Scientist: The target is biotin--[acetyl-CoA-carboxylase] ligase from Actinomycetota: MRQDRFDLLPAQCSSHGGPSLRPVDSLAREAVVPRLRGRFGREYLYVESTPSTQLLLSPDAPEGAVVVAGEQTAGRGRLGRRWLAPAGTSLLCSVQLRPRVDSRRLPELTRVAARACGEAIEAVTGLAPEIKQPNDLLVGGRKVAGVLAEAREDRVVLGIGINVNIDAADLPQDVDLPATSLLVETGRTDRAELLVELLERLERRYKSWLSG

The starting design is a 66-residue minibinder: QDEVDGFLKFVRSVLKALGIDDPDEIVDEVKKQIEEDDPDEIVVTVEDPDGIRIEFAKIPDYARRR

Predicted structure:
């Protein structure tokens, strides 16, 4: 059976149709890609819903390719822990890295990402998160973000999740580490602006880390 | 040119992983359109079998200089 023609869209098409009844997702390509200043995110995949952004970075993805989800239906965390954010409220992304370094250095990438994440949050909101080793960012002792680095044979898939616009009532309950969000701590935050800042700072810190 | 080829390889592999029919045909058509139209932005939008929208985007280096 032949492929359904609805699956083909022209490469030049930058429009997805007429006016929307809801605001455009702030992490869709038109809100992010034109604002990127470095190489990270030059290959950009937005997916409406996925079990995990980590799963979509194939071995063929070039270094700096970014996957962003509108919704992640099955989260991943360190040691199999999970948390699920309401759709449209968080920044959920994965970045492809191909560091040519001794594999014993690869665990250092969680600190590289955590520092970049903290800097991006501070730049956009003025909050200064504390880094709780190895991979949590805290505001007032409450988790606002997490980092996950997954090594593959020839690459690292770096996952970053930030609790951006989650209302207090929707934060994870009955957990050992209390959670918060940027919304709770300072107000609504532009997720696209945050992503642009994150990718710039991550790229800068990653390049510095490769050198050292 | 090489950057576009790398992007299209990424597109092909994701389409295959998601079970999209004829991923090579999709990528070949996109590549043909890029060669014919020299676009300012490459956008590939598909739906997976469950109706989930998936969008790849790249602004090629030749377009960024404008």
């Amino acid at each position: 059976m032949r492929q359904d023609r609805f699956d083909l869209l022209p490469a030049q098409c930058s429009s997805h149709g007429g006016p929307s009844l809801r605001p455009v997702d702030s992490l869709a390509r038109e809100a992010v890609v034109p604002r990127l200043r470095g190489r990270f995110g030059r290959e950009y995949l937005y997916v409406e819903s996925t079990p995990s952004t980590q799963l979509l970075l194939s071995p063929d993805a070039p270094e700096g390719a970014v996957v962003v989800a509108g919704e992640q239906t099955a989260g991943r965390g360190r040691l199999g822990r999970r948390w699920l954010a309401p759709a449209g409220t968080s920044l959920l992304c994965s970045v492809q890295l191909r560091p040519r370094v001794d594999s014993r250095r690869l665990p250092e990438l969680t600190r590289v990402a955590a520092r970049a994440c903290g800097e991006a949050i501070e730049a956009v909101t003025g909050l200064a998160p504390e880094i709780k080793q190895p991979n949590d960012l805290l505001v007032g002792g409450r988790k606002v973000a997490g980092v996950l680095a997954e090594a593959r044979e020839d690459r690292v898939v770096l996952g970053i999740g930030i609790n951006v616009n989650i209302d207090a009532a929707d934060l994870p309950q009955d957990v050992d580490l209390p959670a918060t969000s940027l919304l709770v701590e300072t107000g609504r935050t532009d997720r696209a602006e945050l992503l642009v800042e994150l990718l710039e700072r991550l790229e800068r810190r990653y390049k510095s880390w490769l050198s050292g | 040119q090489d950057e576009v080829d790398g992007f299209l390889k990424f597109v092909r592999s994701v389409l295959k992983a998601l079970g999209i029919d004829d991923p090579d045909e999709i990528v070949d058509e996109v590549k043909k359109q890029i060669e014919e139209d020299d676009p300012d932005e490459i956008v590939v939008t598909v739906e997976d079998p469950d109706g989930i929208r998936i969008e790849f985007a790249k602004i090629p280096d030749y377009a960024r200089r404008r």

Where do they meet?

Colleague: The binder's second strand pairs with the target's backbone at Tyr44, Tyr46 and Glu48. Its first helix covers target Leu45 and the loop from Leu57 to Pro62. All structures and binding effects here come from computational prediction, not measurement.

Scientist: Does the L18V+D22T+V30F+K58E mutant bind less or more avidly than this parent sequence?

Colleague: Far less avidly, by prediction, with no reliable placement. K58E puts an acid where the binder had a salt bridge to target Glu43. Repulsion is plausible, but the other mutations may share the blame.

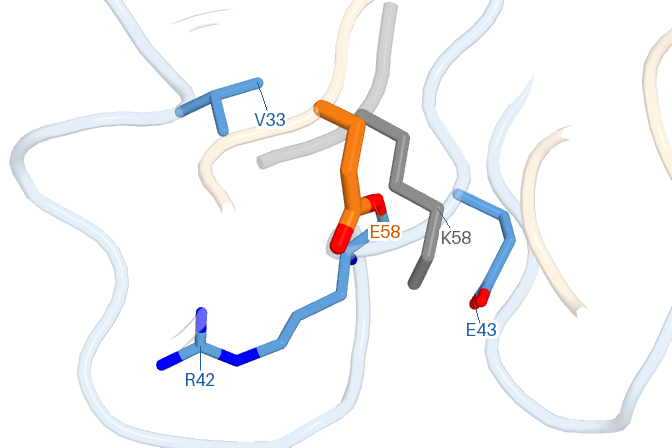
K58E near target Val33, Arg42 and Glu43, with the old side chain gray, the new one orange and target residues blue. The close-ups each come from a single predicted structure, whose polar contacts are dashed; the text goes by what most predictions agree on, which may be fewer bonds.

Scientist: Does V46Y bind more tightly than the parent sequence?

Colleague: No, it is predicted to bind less tightly. Neither side chain makes a lasting target contact from the first strand, so the cause seems indirect: the binder shifts, and its Lys9 loses a salt bridge to target Asp60.

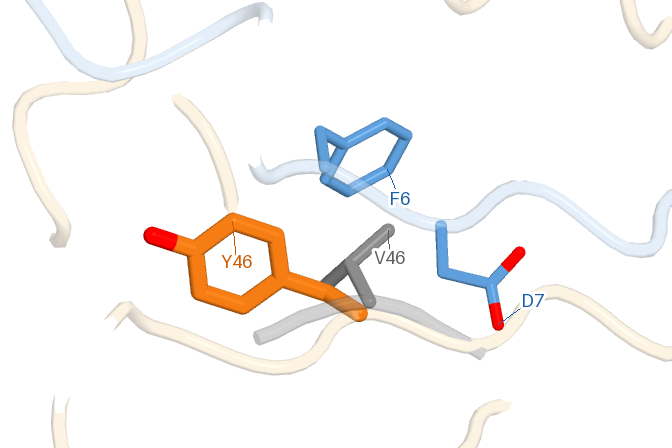
V46Y with target Phe6 and Asp7.

Scientist: Is it a worse binder after F56R?

Colleague: Yes, far worse in the prediction, which finds no convincing arrangement. Binder Phe56, on the second strand, rests against target Leu45, and a charge probably suits that hydrophobic surface poorly.

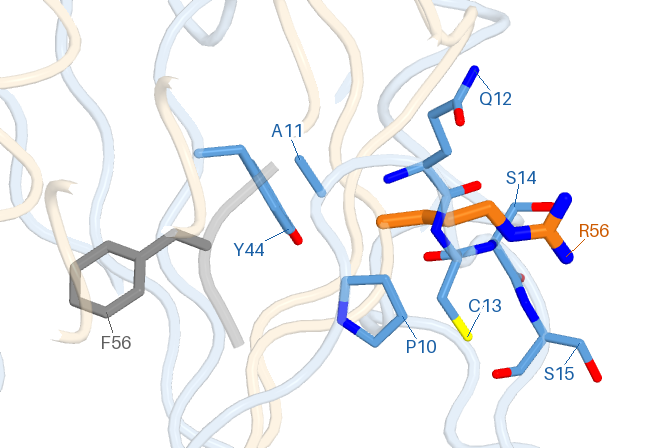
F56R overlaid on the earlier pose, with target Pro10 through Ser15 and Tyr44.

Scientist: If we swap in I42F, does the binder hold on any differently?

Colleague: Yes, it loses much of its predicted hold, and its placement becomes uncertain. Binder Ile42, on the first strand, has no stable target partner, so contacts don't explain this.

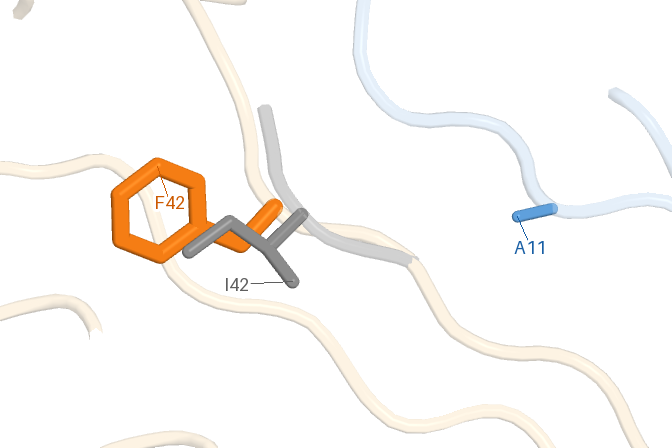
I42F with target Ala11.

Scientist: Would you call Q33L+R64Y a stronger or weaker binder?

Colleague: Neither; predicted binding is comparable. On the binder's second helix, Leu33 reaches target Leu8. In its tail, Tyr64 removes a like-charge pairing with target Arg42 and hydrogen-bonds to the target's Arg37 backbone. Added contacts need not mean improvement.

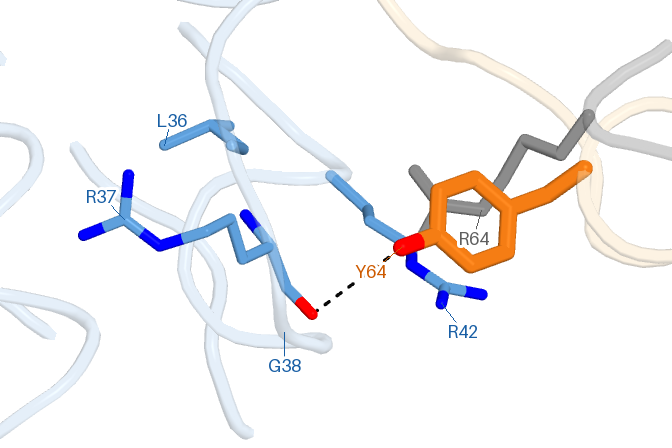
R64Y with target Leu36, Arg37, Gly38 and Arg42.

Scientist: If the binder carried I52V+R53L, would binding get stronger?

Colleague: No, it is expected to stay about the same. Both second-strand positions keep their contacts around target Glu48. The hydrogen bonds at binder position 53 involve backbone, which may explain its tolerance.

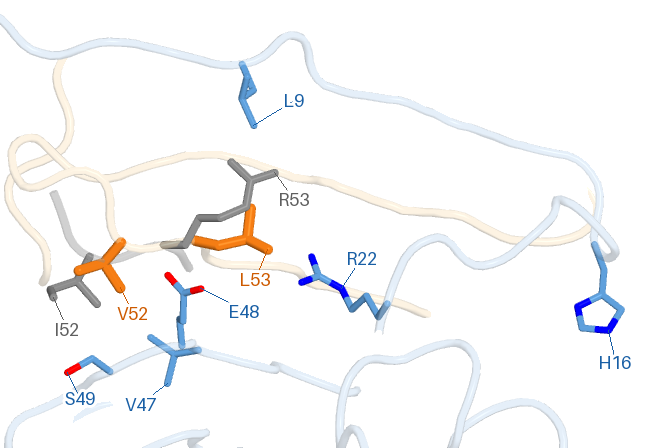
I52V+R53L with target Val47, Glu48 and Ser49.

Scientist: Does Q33I+E47S bind less or more avidly?

Colleague: Far less avidly, as modelled, with no dependable pose. Binder Gln33 only grazes target Ala11, and binder Glu47 on the first strand has no consistent partner, leaving the loss unexplained.

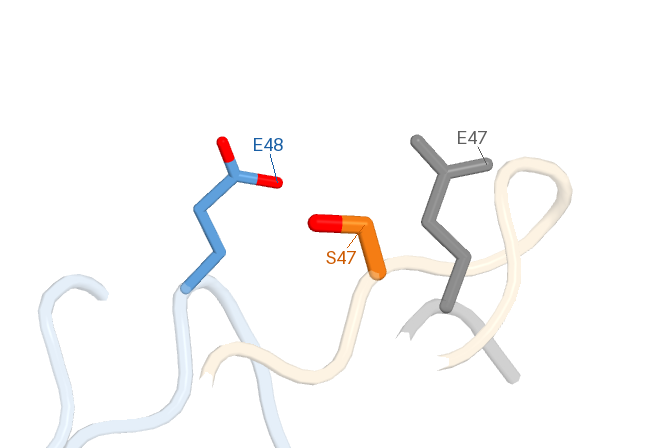
E47S overlaid on the earlier pose, with target Glu48.

Scientist: Does F10W bind more tightly than the parent sequence?

Colleague: Yes, far more tightly by prediction, and it becomes the parent sequence. On the first helix, tryptophan keeps phenylalanine's contacts with target Leu45, Leu57, Ala61 and Pro62, and adds Glu43, Tyr44, Ala65 and Val67. It also hydrogen-bonds to the target's Leu56 backbone. The larger ring probably fills this hydrophobic patch better, while offering an NH that phenylalanine's ring lacks.

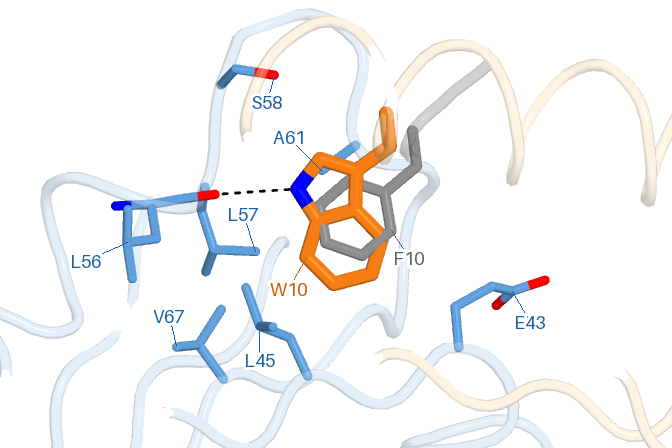
F10W among target Glu43, Leu45, Leu56, Leu57, Ala61 and Val67.

Scientist: Is it a worse binder after D40N+V43F+F56A+R64K?

Colleague: Yes, computed binding is worse. Binder Phe43 still meets target Arg29, but binder Ala56 scarcely reaches target Leu45, and loop positions 40 and 64 let go of target Cys13 and Arg42. Losing the ring at 56 may matter, though it isn't isolated here.

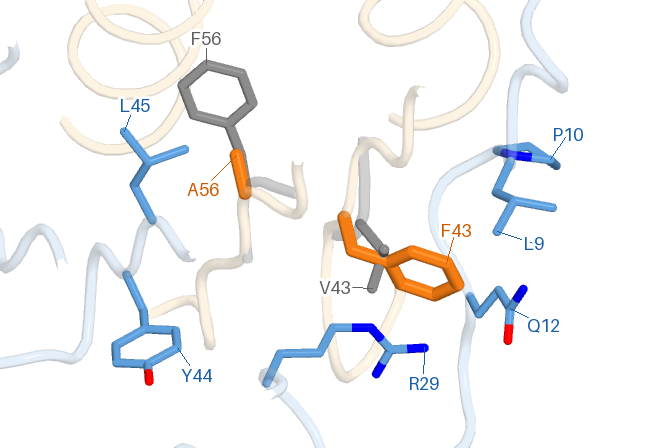
V43F+F56A with target Arg29, Tyr44 and Leu45.

Scientist: With R64Q, does the binder hold on any differently?

Colleague: Not really; the predicted hold is as before. Glutamine trades a like-charge pairing with target Arg42 for a hydrogen bond, so this tail position appears to contribute little.

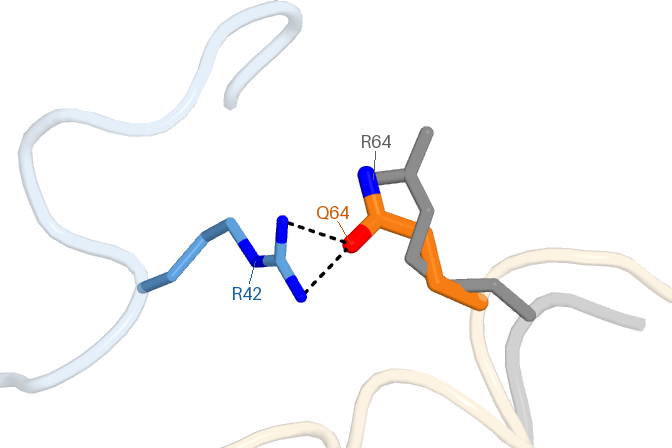
R64Q with target Arg42.

Scientist: Would you call G6R+L18F+V30S+E47R stronger or weaker?

Colleague: Stronger in the prediction, and all four join the parent sequence. On the binder's first helix, Arg6 lies against target Pro62 despite nearby target Arg98, and Phe18 covers target Val47 and Leu56, where leucine only brushed Leu56. Binder Arg47 forms a salt bridge with target Glu48, while binder Ser30 makes no lasting contact. Packing and charge pairing may both help, but no single mutation can take the credit.

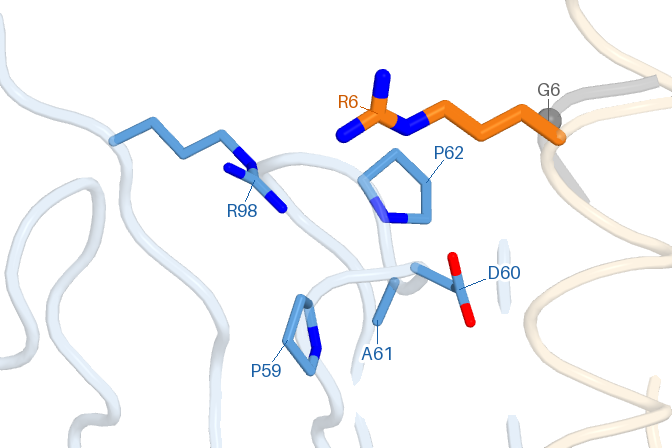
G6R with target Asp60, Pro62 and Arg98.

Scientist: If it carried F18Y+F56Y, would binding get stronger?

Colleague: No, it is predicted to weaken greatly. Binder Tyr18 keeps target Leu56 but loses Val47, while binder Tyr56 stays on target Leu45. Hydroxyls may be costly to bury against these hydrophobic residues, and either could be responsible.

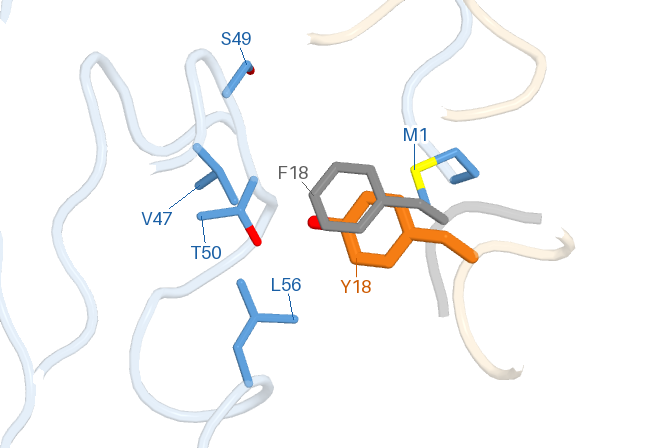
F18Y with target Val47, Ser49, Thr50 and Leu56.

Scientist: Does R47K+I59A bind less or more avidly?

Colleague: About equally avidly, as computed. The salt bridge to target Glu48 and the packing against target Val33 disappear, so neither seems essential. Binder Ala59, in a loop, retains the backbone hydrogen bond to target Arg42.

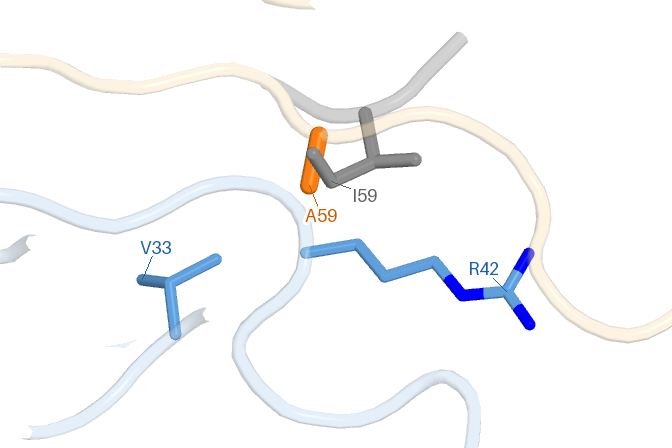
I59A with target Val33 and Arg42.

Scientist: Does F7V bind more tightly?

Colleague: No, far less tightly in the prediction. Valine loses the ring's contact with target Glu43. The binder shifts, and its Arg6, Trp10 and Ser13 lose target Pro62, Glu43 and Ser58, respectively. Binder Phe7 may therefore help seat the first helix.

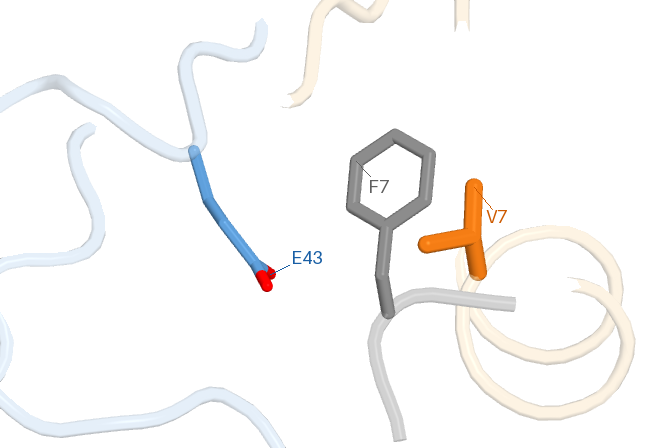
F7V with target Glu43.

Scientist: Is it a worse binder after R53Y+D61Q?

Colleague: No, modelled binding is about the same. Binder Tyr53 keeps the backbone bonds to target Glu48 and adds packing against target Pro23 and Tyr46, while loop position 61 gives up a salt bridge to target Arg39. These effects may cancel, or both be small.

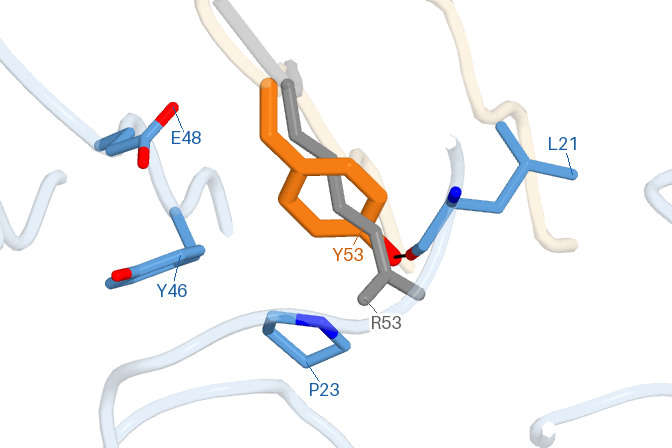
R53Y with target Leu21, Pro23, Tyr46 and Glu48, the old binder overlaid on the new pose.

Scientist: If we swap in K9R+A57S, does it hold on any differently?

Colleague: Yes, it is predicted to hold on better, and both mutations are kept. On the first helix, binder Arg9 forms a salt bridge with target Asp60, which the parent's lysine only rests against. Binder Ser57 preserves alanine's contact with target Arg29 and backbone pairing with target Tyr44. The bridge is a plausible cause, but the mutations aren't separated.

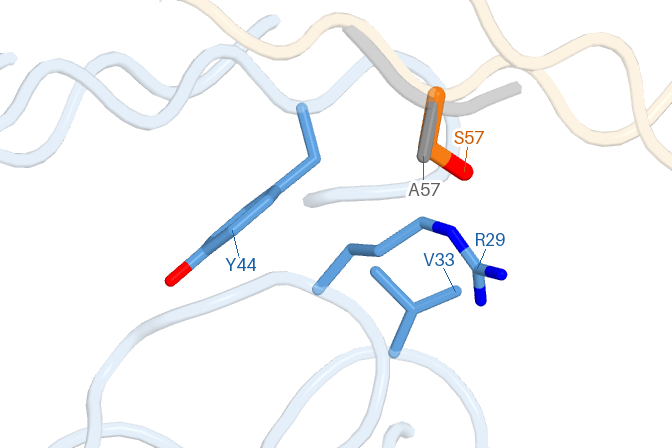
A57S with target Arg29, Val33 and Tyr44.

Scientist: Which design is best overall?

Colleague: The one carrying G6R+K9R+F10W+L18F+V30S+E47R+A57S, with a confidently modelled interface and far better predicted binding than the start: QDEVDRFLRWVRSVLKAFGIDDPDEIVDESKKQIEEDDPDEIVVTVRDPDGIRIEFSKIPDYARRR

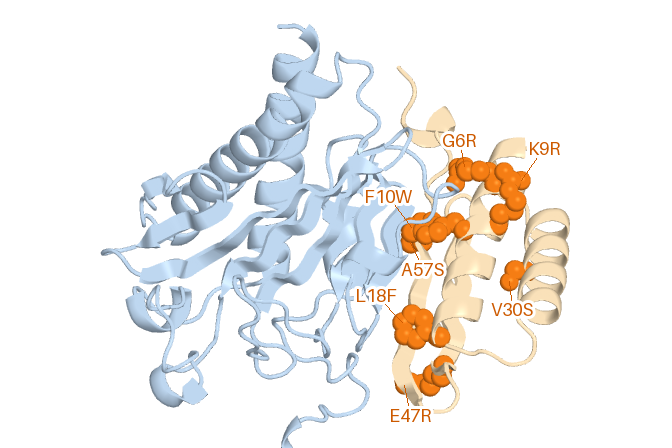
The final complex, with the target pale blue, the binder pale orange and side chains that differ from the start as orange spheres.

Scientist: What does this target want from a binder?

Colleague: The predictions favor aromatic packing beside a paired strand. The clearest gain is binder Trp10, against target Leu45 and Leu57 and bonded to the Leu56 backbone. They also favor phenylalanine at binder positions 7, 18 and 56, although Phe7 shows no steady target contact in the final complex. Binder Arg6 and Arg9 suit the target's acidic Glu43 and Asp60, with support only from combined mutations.

Binder positions 53, 55, 57 and 59 carry the backbone pairing, and side chains at 53, 59 and 64 appear tolerant of change. The predictions disfavor valine at binder position 7, arginine at 56, phenylalanine at 42, tyrosine at 46, and tyrosines at 18 and 56 together. More tentatively, they favor keeping binder Lys58, rather than an acid, opposite target Glu43.